Q: What is the starting design, and how does it sit on its target, an HTH araC/xylS-type domain-containing protein from Rhodanobacteraceae?

Target: MPPAPHRAGEHGLTLTARSRVMRFIEQHLAERITLAELASAACMSRFHFARMFRVSFGQSPMEYVLTAKVDLAKQLLLAGSHSIAYVAAMLGFADQSHFTRSFRRVAGCSPRQYVAARNTHRRSA

Starting minibinder: NEEIQEALSAIRAASEGLQEVDEEARRQGGGLSPEEYRRLRAPLMEQKREATARYHEAKRKAAAQ

Modelled complex:
Amino acid sequence: MPPAPHRAGEHGLTLTARSRVMRFIEQHLAERITLAELASAACMSRFHFARMFRVSFGQSPMEYVLTAKVDLAKQLLLAGSHSIAYVAAMLGFADQSHFTRSFRRVAGCSPRQYVAARNTHRRSA
Amino acid sequence: NEEIQEALSAIRAASEGLQEVDEEARRQGGGLSPEEYRRLRAPLMEQKREATARYHEAKRKAAAQ
């Protein structure tokens, strides 16, 4: 039986719930991830999970996942000659347009610009 | 970092395998049953998940240096 409720945002995720969610994200980052799946990993409803996650991490679960996906995307883009569309698919984006918008929001430039800037930098070095 | 590069290479290899399964399904005129399609993809998805976890572990180790 849970204790009497406190204000929902004051406690954040338990250590156990946090560990389960992070393990899930780390395993599934190169796939589509849903809020429902993350909440299930935490053994919480979606609403409670999203609130507790924000207390613990200062951002929504899906914003956290997106930031992590963009970080992985940077590595994949620089490691090979795969097209931007292919990298988007590898990371579970429904389409390249969504990937490009998300990448730009997080990285400050498009995926194409990111690759171009890094290729120029490597050649200069 | 060798561990990071090995993990990235494994993510790419599993993704290429998944692409090959998808291409084969299309070549057979969409002919793989849903069960056959899932059965062919399942081990590759598992490999991808394991490599993705290794990528994160390698990143944590590098950041701790």
């Amino acid at each position: 039986m849970p204790p009497a409720p406190h204000r929902a945002g004051e406690h954040g995720l338990t250590l156990t719930a946090r560990s389960r969610v992070m393990r899930f994200i780390e395993q599934h980052l190169a796939e589509r991830i849903t809020l429902a799946e993350l909440a299930s990993a935490a053994c919480m409803s979606r609403f409670h999970f999203a609130r507790m996650f924000r207390v613990s991490f200062g951002q929504s679960p899906m914003e956290y996942v997106l930031t992590a996906k963009v970080d992985l995307a940077k590595q994949l883009l620089l490691a090979g000659s795969h097209s931007i569309a292919y990298v988007a698919a590898m990371l579970g984006f429904a389409d390249q347009s969504h990937f490009t918008r998300s990448f730009r929001r997080v990285a400050g430039c498009s995926p194409r610009q990111y690759v171009a800037a890094r290729n120029t930098h490597r050649r200069s070095a | 970092n060798e561990e990071i590069q090995e993990a990235l290479s494994a993510i790419r290899a599993a993704s290429e395998g998944l692409q090959e399964v998808d291409e084969e399904a299309r070549r057979q005129g969409g002919g793989l049953s849903p069960e056959e399609y899932r059965r062919l993809r399942a081990p590759l998805m598992e490999q991808k998940r394991e490599a993705t976890a290794r990528y994160h572990e390698a990143k944590r180790k590098a950041a701790a240096q």

A: The structures and binding changes described here are computed, not measured. The binder's first helix lies against target Gln75, Leu76, His82, Tyr86 and Met90. Its second runs along target Glu26 through Glu31 and also reaches Leu72 and Gln75. Each design is compared with the reference, the best so far, which begins as this sequence.

Q: What does A53E do?

A: Predicted binding is greatly reduced. Ala53, on the second helix, only grazes target Glu26 and Gln27. Glutamate might be repelled by Glu26, but the variant has no reliable pose to examine.

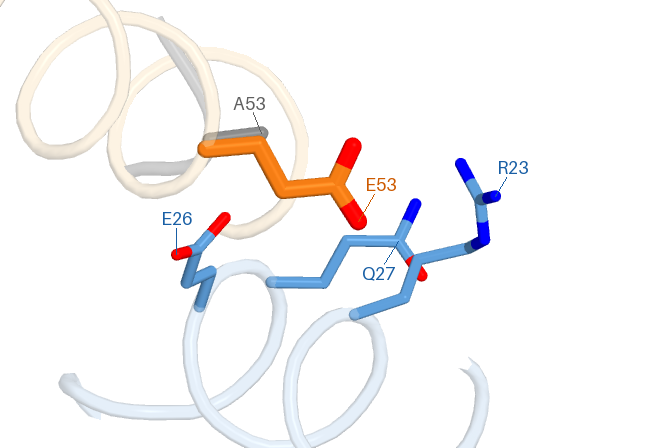
A53E overlaid on the reference pose near Arg23, Glu26 and Gln27, with the old side chain gray, the new orange and target residues blue. These views use one predicted model apiece and draw its polar contacts as dashes; the discussion ignores those that don't recur across predictions.

Q: And Q19R+R49H+H56F+R60Y?

A: This is a far poorer predicted binder, with no dependable placement. Replacing Arg49 and Arg60 removes salt bridges to target Glu31 and Glu26, a plausible cost, though no single mutation can be blamed.

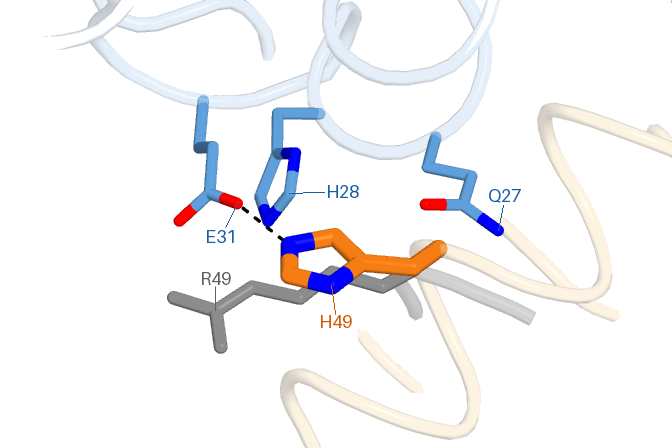
R49H with target Gln27, His28 and Glu31.

Q: How does T52Q fare?

A: It is computed to be strongly unfavorable. Thr52 nestles against target Gln27 and Leu29. The longer glutamine may not fit there, though its pose is too uncertain to tell.

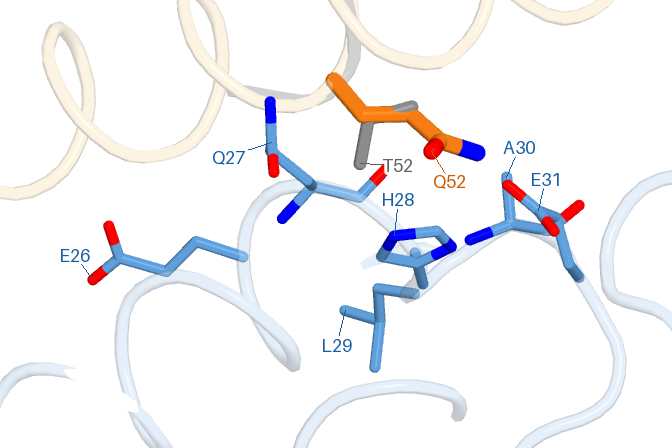
T52Q overlaid on the reference pose beside target Glu26 through Glu31.

Q: What about K59E?

A: Predicted binding falls sharply, and no clear pose emerges. Lys59, on the second helix, has no stable target contact here, so contacts don't explain the loss.

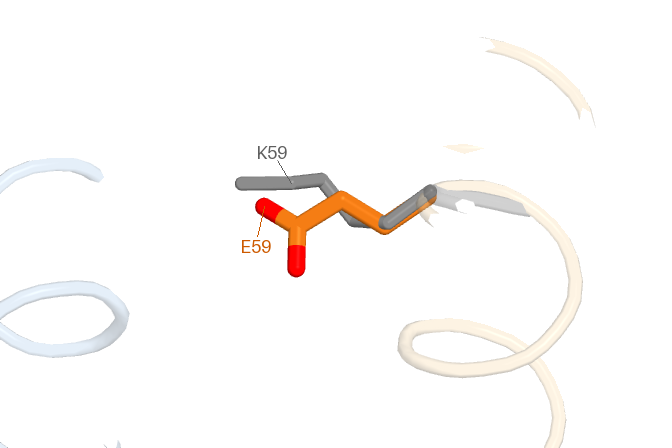
K59E overlaid on the reference pose, with no target residue close enough to draw.

Q: And Y55V?

A: It is a much poorer predicted binder, with an unresolved pose. Tyr55 rests on target Leu72 and Gln75, which the short valine probably cannot reach.

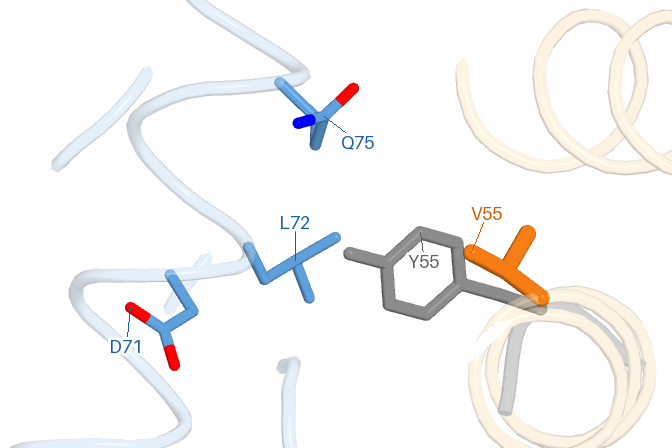
Y55V overlaid on the reference pose near target Asp71, Leu72 and Gln75.

Q: What comes of L8M+I11E+R12H+M45F?

A: The combination is computed to be highly unfavorable and cannot be placed reliably. It alters Leu8's packing on target Gln75 and Leu76, Arg12's on His82 and Met45's on Glu31. It also puts a charge where Ile11 brushes the target's nonpolar Leu72. Any of these could contribute.

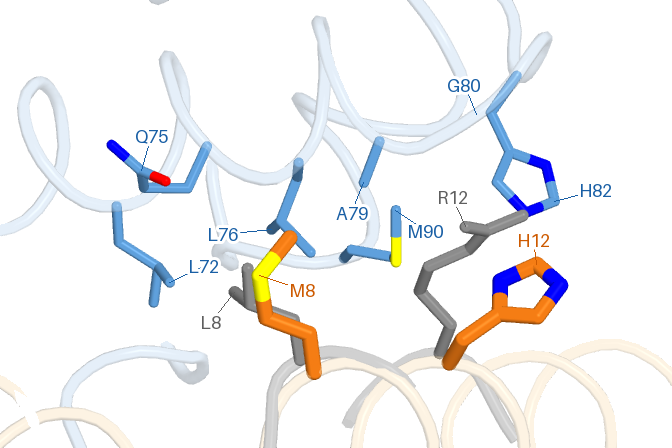
R12H and L8M overlaid on the reference pose near target Gln75, Leu76 and His82.

Q: How about R49Q?

A: Predicted binding drops steeply, leaving the pose uncertain. Arg49 lies along target Gln27 and His28, hydrogen-bonds to His28 and pairs with Glu31. Neutral glutamine cannot form that salt bridge.

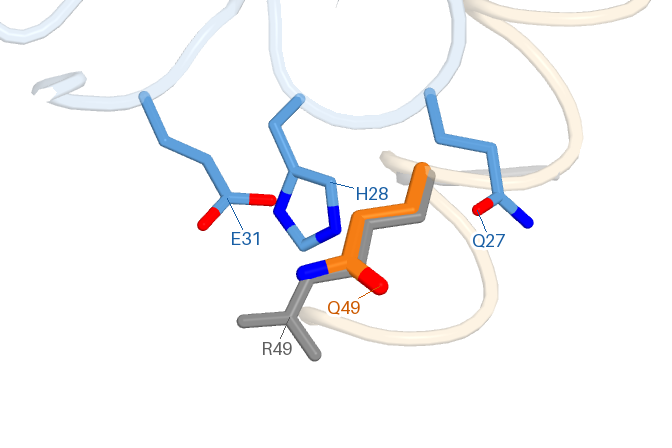
R49Q overlaid on the reference pose near target Gln27, His28 and Glu31.

Q: What does E16L change?

A: Predicted binding is reduced. This first-helix position keeps its backbone hydrogen bond to target Tyr86, so contacts offer no explanation. The site may prefer a polar side chain.

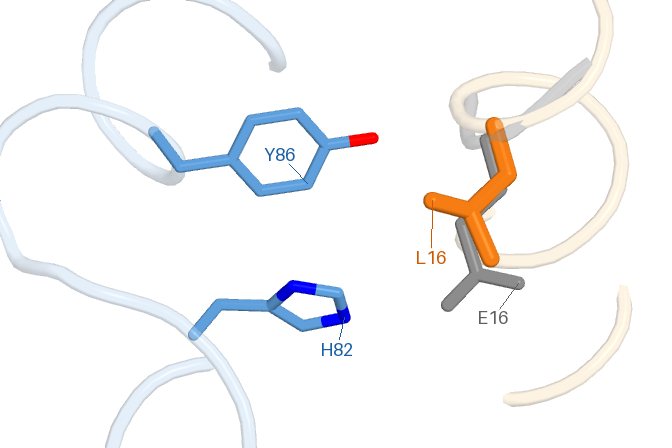
E16L with target His82 and Tyr86.

Q: And Y55F?

A: It is computed to be very unfavorable, with no trustworthy pose. Only the hydroxyl is removed, so a ring alone seems insufficient beside target Leu72 and Gln75, although Tyr55 shows no hydrogen bond here to account for that.

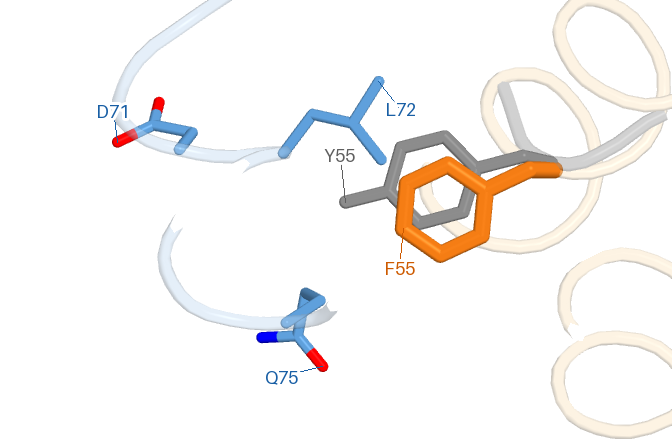
Y55F overlaid on the reference pose near target Asp71, Leu72 and Gln75.

Q: What happens with R49K?

A: It is a far poorer predicted binder. Lysine still touches target Gln27 and His28 but loses the His28 hydrogen bond and Glu31 salt bridge. Binder Glu16 also loses its bond to Tyr86. Charge alone apparently cannot replace arginine's reach and branched hydrogen-bonding tip.

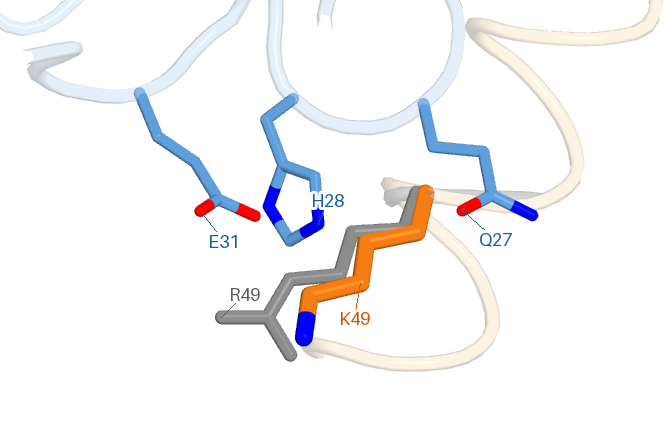
R49K with target Gln27, His28 and Glu31.

Q: And R12H by itself?

A: Predicted binding is reduced. Histidine keeps the packing on target His82 and adds a hydrogen bond to it, so the contacts leave the decline unexplained.

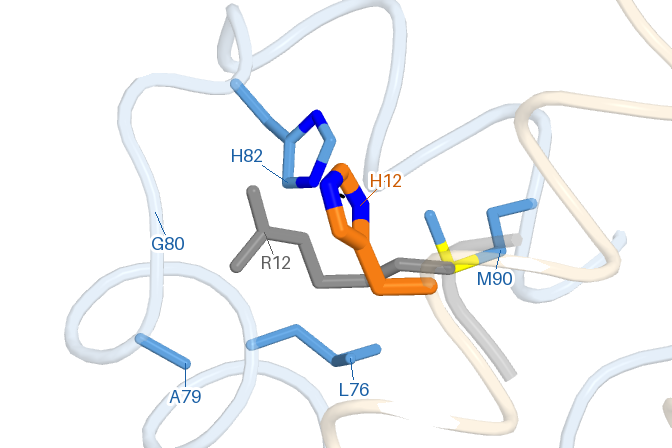
R12H with target Leu76, Ala79, His82 and Met90.

Q: What about H56F alone?

A: Predicted binding is improved, and this design becomes the reference. Phenylalanine gives up histidine's hydrogen bond to the backbone of target Glu26 but still lies against Glu26 and Leu29. A nonpolar ring probably suits the leucine better.

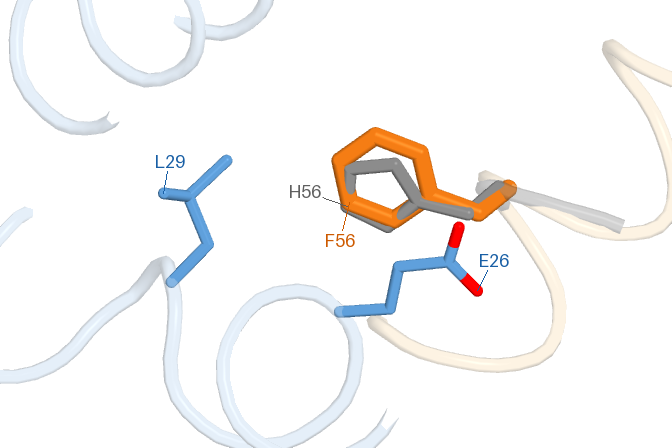
H56F with target Glu26 and Leu29.

Q: How does R12M+E16F+R49K+R60K compare?

A: It is computed to be unfavorable. Arg12 touches target Met90 in this reference, whereas Met12 meets Leu76, Ala79 and His82. Phe16 and Lys60 preserve the bonds to Tyr86 and Glu26. Lys49 again loses the Glu31 salt bridge, a likely but unisolated cause.

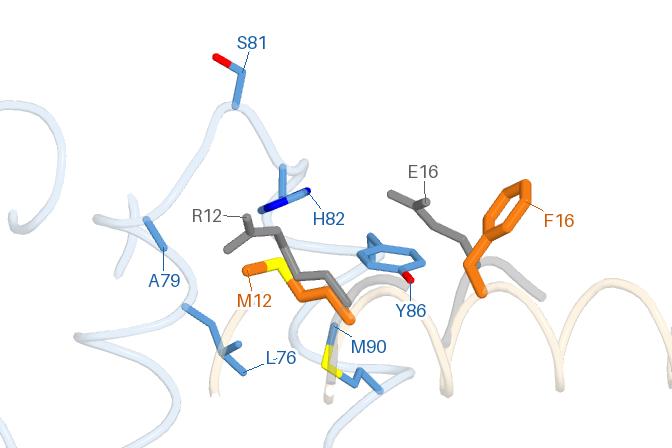
R12M and E16F with target Leu76, Ala79, His82, Tyr86 and Met90.

Q: And R12Q+S15L+E16M+Y55M?

A: This is a poorer predicted binder. On the first helix, Gln12 shifts to target Ala79 and Met16 to His82, while Leu15 adds Leu76 packing and a backbone bond to Tyr86. On the second, Met55 loses target Gln75, Met45 loses Glu31, and Lys48 loses its bond to Met90's backbone. These losses may outweigh the gains.

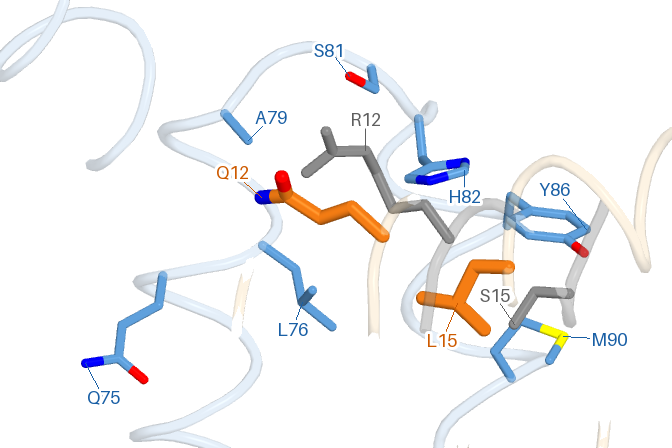
R12Q and S15L with target Leu76, Ala79, Tyr86 and Met90.

Q: What does R12I+E16D+A53E+Y55W give?

A: It is a better predicted binder, and all four mutations join Phe56 in the reference. Ile12 sets a nonpolar side chain against target Leu76 and His82. Asp16 adds a hydrogen bond to Tyr86, as does the backbone of binder Ser15. Glu53 hydrogen-bonds to target Gln27, while Trp55's broad ring covers Asp71, Leu72 and Gln75 and donates a hydrogen bond to Gln75.

Credit cannot be divided among them. Since A53E alone is strongly unfavorable in the starting design, its effect may depend on the other mutations.

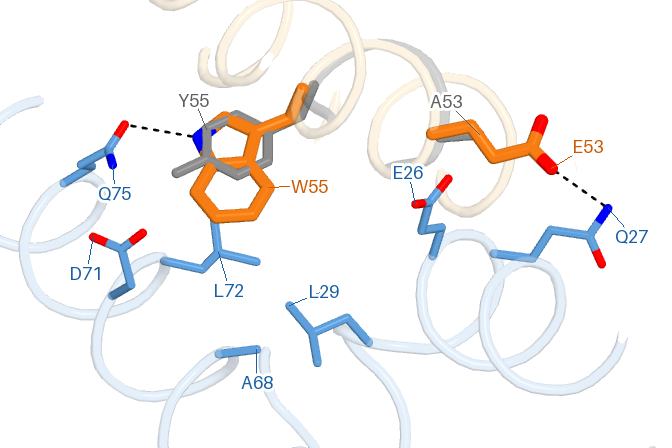
Y55W and A53E with target Glu26, Gln27, Asp71, Leu72 and Gln75.

Q: What about Q19H+E20R+R38K+K59E?

A: Predicted binding is reduced. In this reference Lys59 forms a salt bridge with target Asp71. Glutamate trades it for a hydrogen bond to Gln75 and may repel Asp71. His19 largely withdraws from target Tyr86, and binder Ser15 loses its bond there, although Phe56 gains contact with target Ile25. Binder positions 20 and 38 make no lasting contact either way.

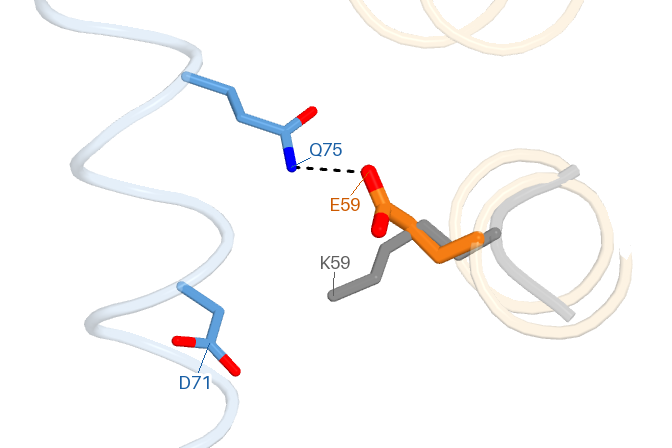
K59E with target Asp71 and Gln75.

Q: And L8M alone?

A: It is computed to be unfavorable. Methionine meets target Gln75 and Leu76 as leucine does, and binder Glu53 gains contact with Glu26. No lost contact explains this, but leucine's branched, less flexible shape may fit better.

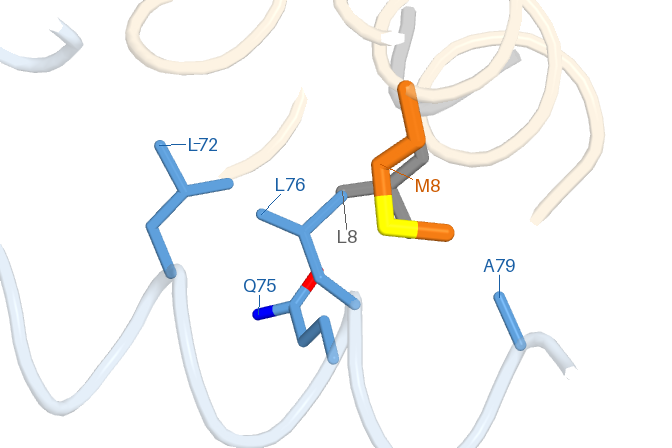
L8M with target Leu72, Gln75, Leu76 and Ala79.

Q: How does S15V+Q19M+W55Y+F56R fare?

A: It is a poorer predicted binder. Val15 and Met19 touch target Tyr86, but the backbone bonds to it from binder positions 15 and 16 disappear. Tyr55 hydrogen-bonds to target Asp71 instead of Gln75, and Arg56 keeps the Glu26 and Leu29 contacts while placing charge beside the leucine. The effects cannot be separated.

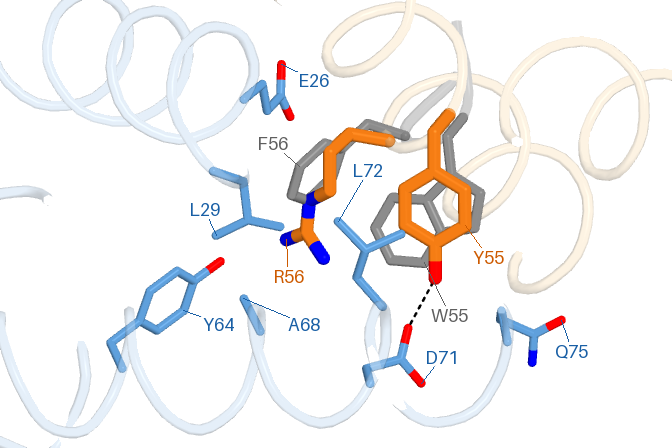
W55Y and F56R with target Glu26, Leu29, Asp71, Leu72 and Gln75.

Q: And L8V+I11V+I12K+F56H?

A: Predicted binding is greatly reduced, with no convincing pose. Three first-helix side chains near target Leu76 become smaller or charged, and H56F is undone beside Leu29. Weaker nonpolar packing is a plausible cause.

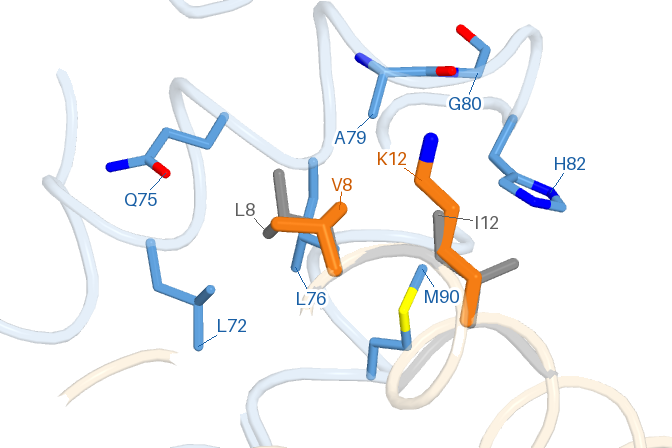
I12K and L8V overlaid on the reference pose near target Gln75, Leu76 and His82.

Q: Which design is best overall?

A: The one carrying R12I+E16D+A53E+Y55W+H56F, a better predicted binder than the start, with a confidently modelled interface.

Final sequence: NEEIQEALSAIIAASDGLQEVDEEARRQGGGLSPEEYRRLRAPLMEQKREATERWFEAKRKAAAQ

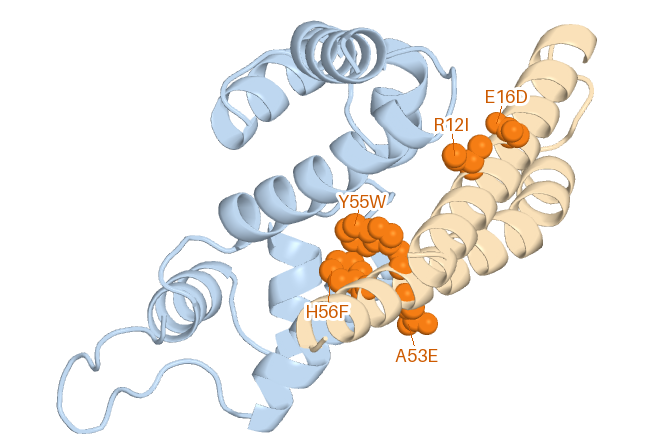
The final complex, with the target pale blue, the binder pale orange and side chains differing from the start as orange spheres.

Q: What does this target want from a binder?

A: The predictions favor nonpolar packing bordered by polar bonds. On the binder's first helix, that means Leu8 and Ile12 against target Leu76, with Ser15, Asp16 and Gln19 around Tyr86. On the second, it means compact Thr52 and nonpolar Phe56 against target Leu29, and a large ring with a hydrogen-bond donor at 55, over Leu72 and Gln75.

Binder Arg49, Lys59 and Arg60 supply positive partners for target Glu31, Asp71 and Glu26, while Lys48 bonds to the backbone of Ala30 and Met90. Ile12, Asp16, Glu53 and Trp55 are supported only as a group.

The predictions argue against replacing Arg49, even with lysine, and against methionine at 8, histidine at 12, leucine at 16, glutamine at 52, valine or phenylalanine at 55, and glutamate at 59.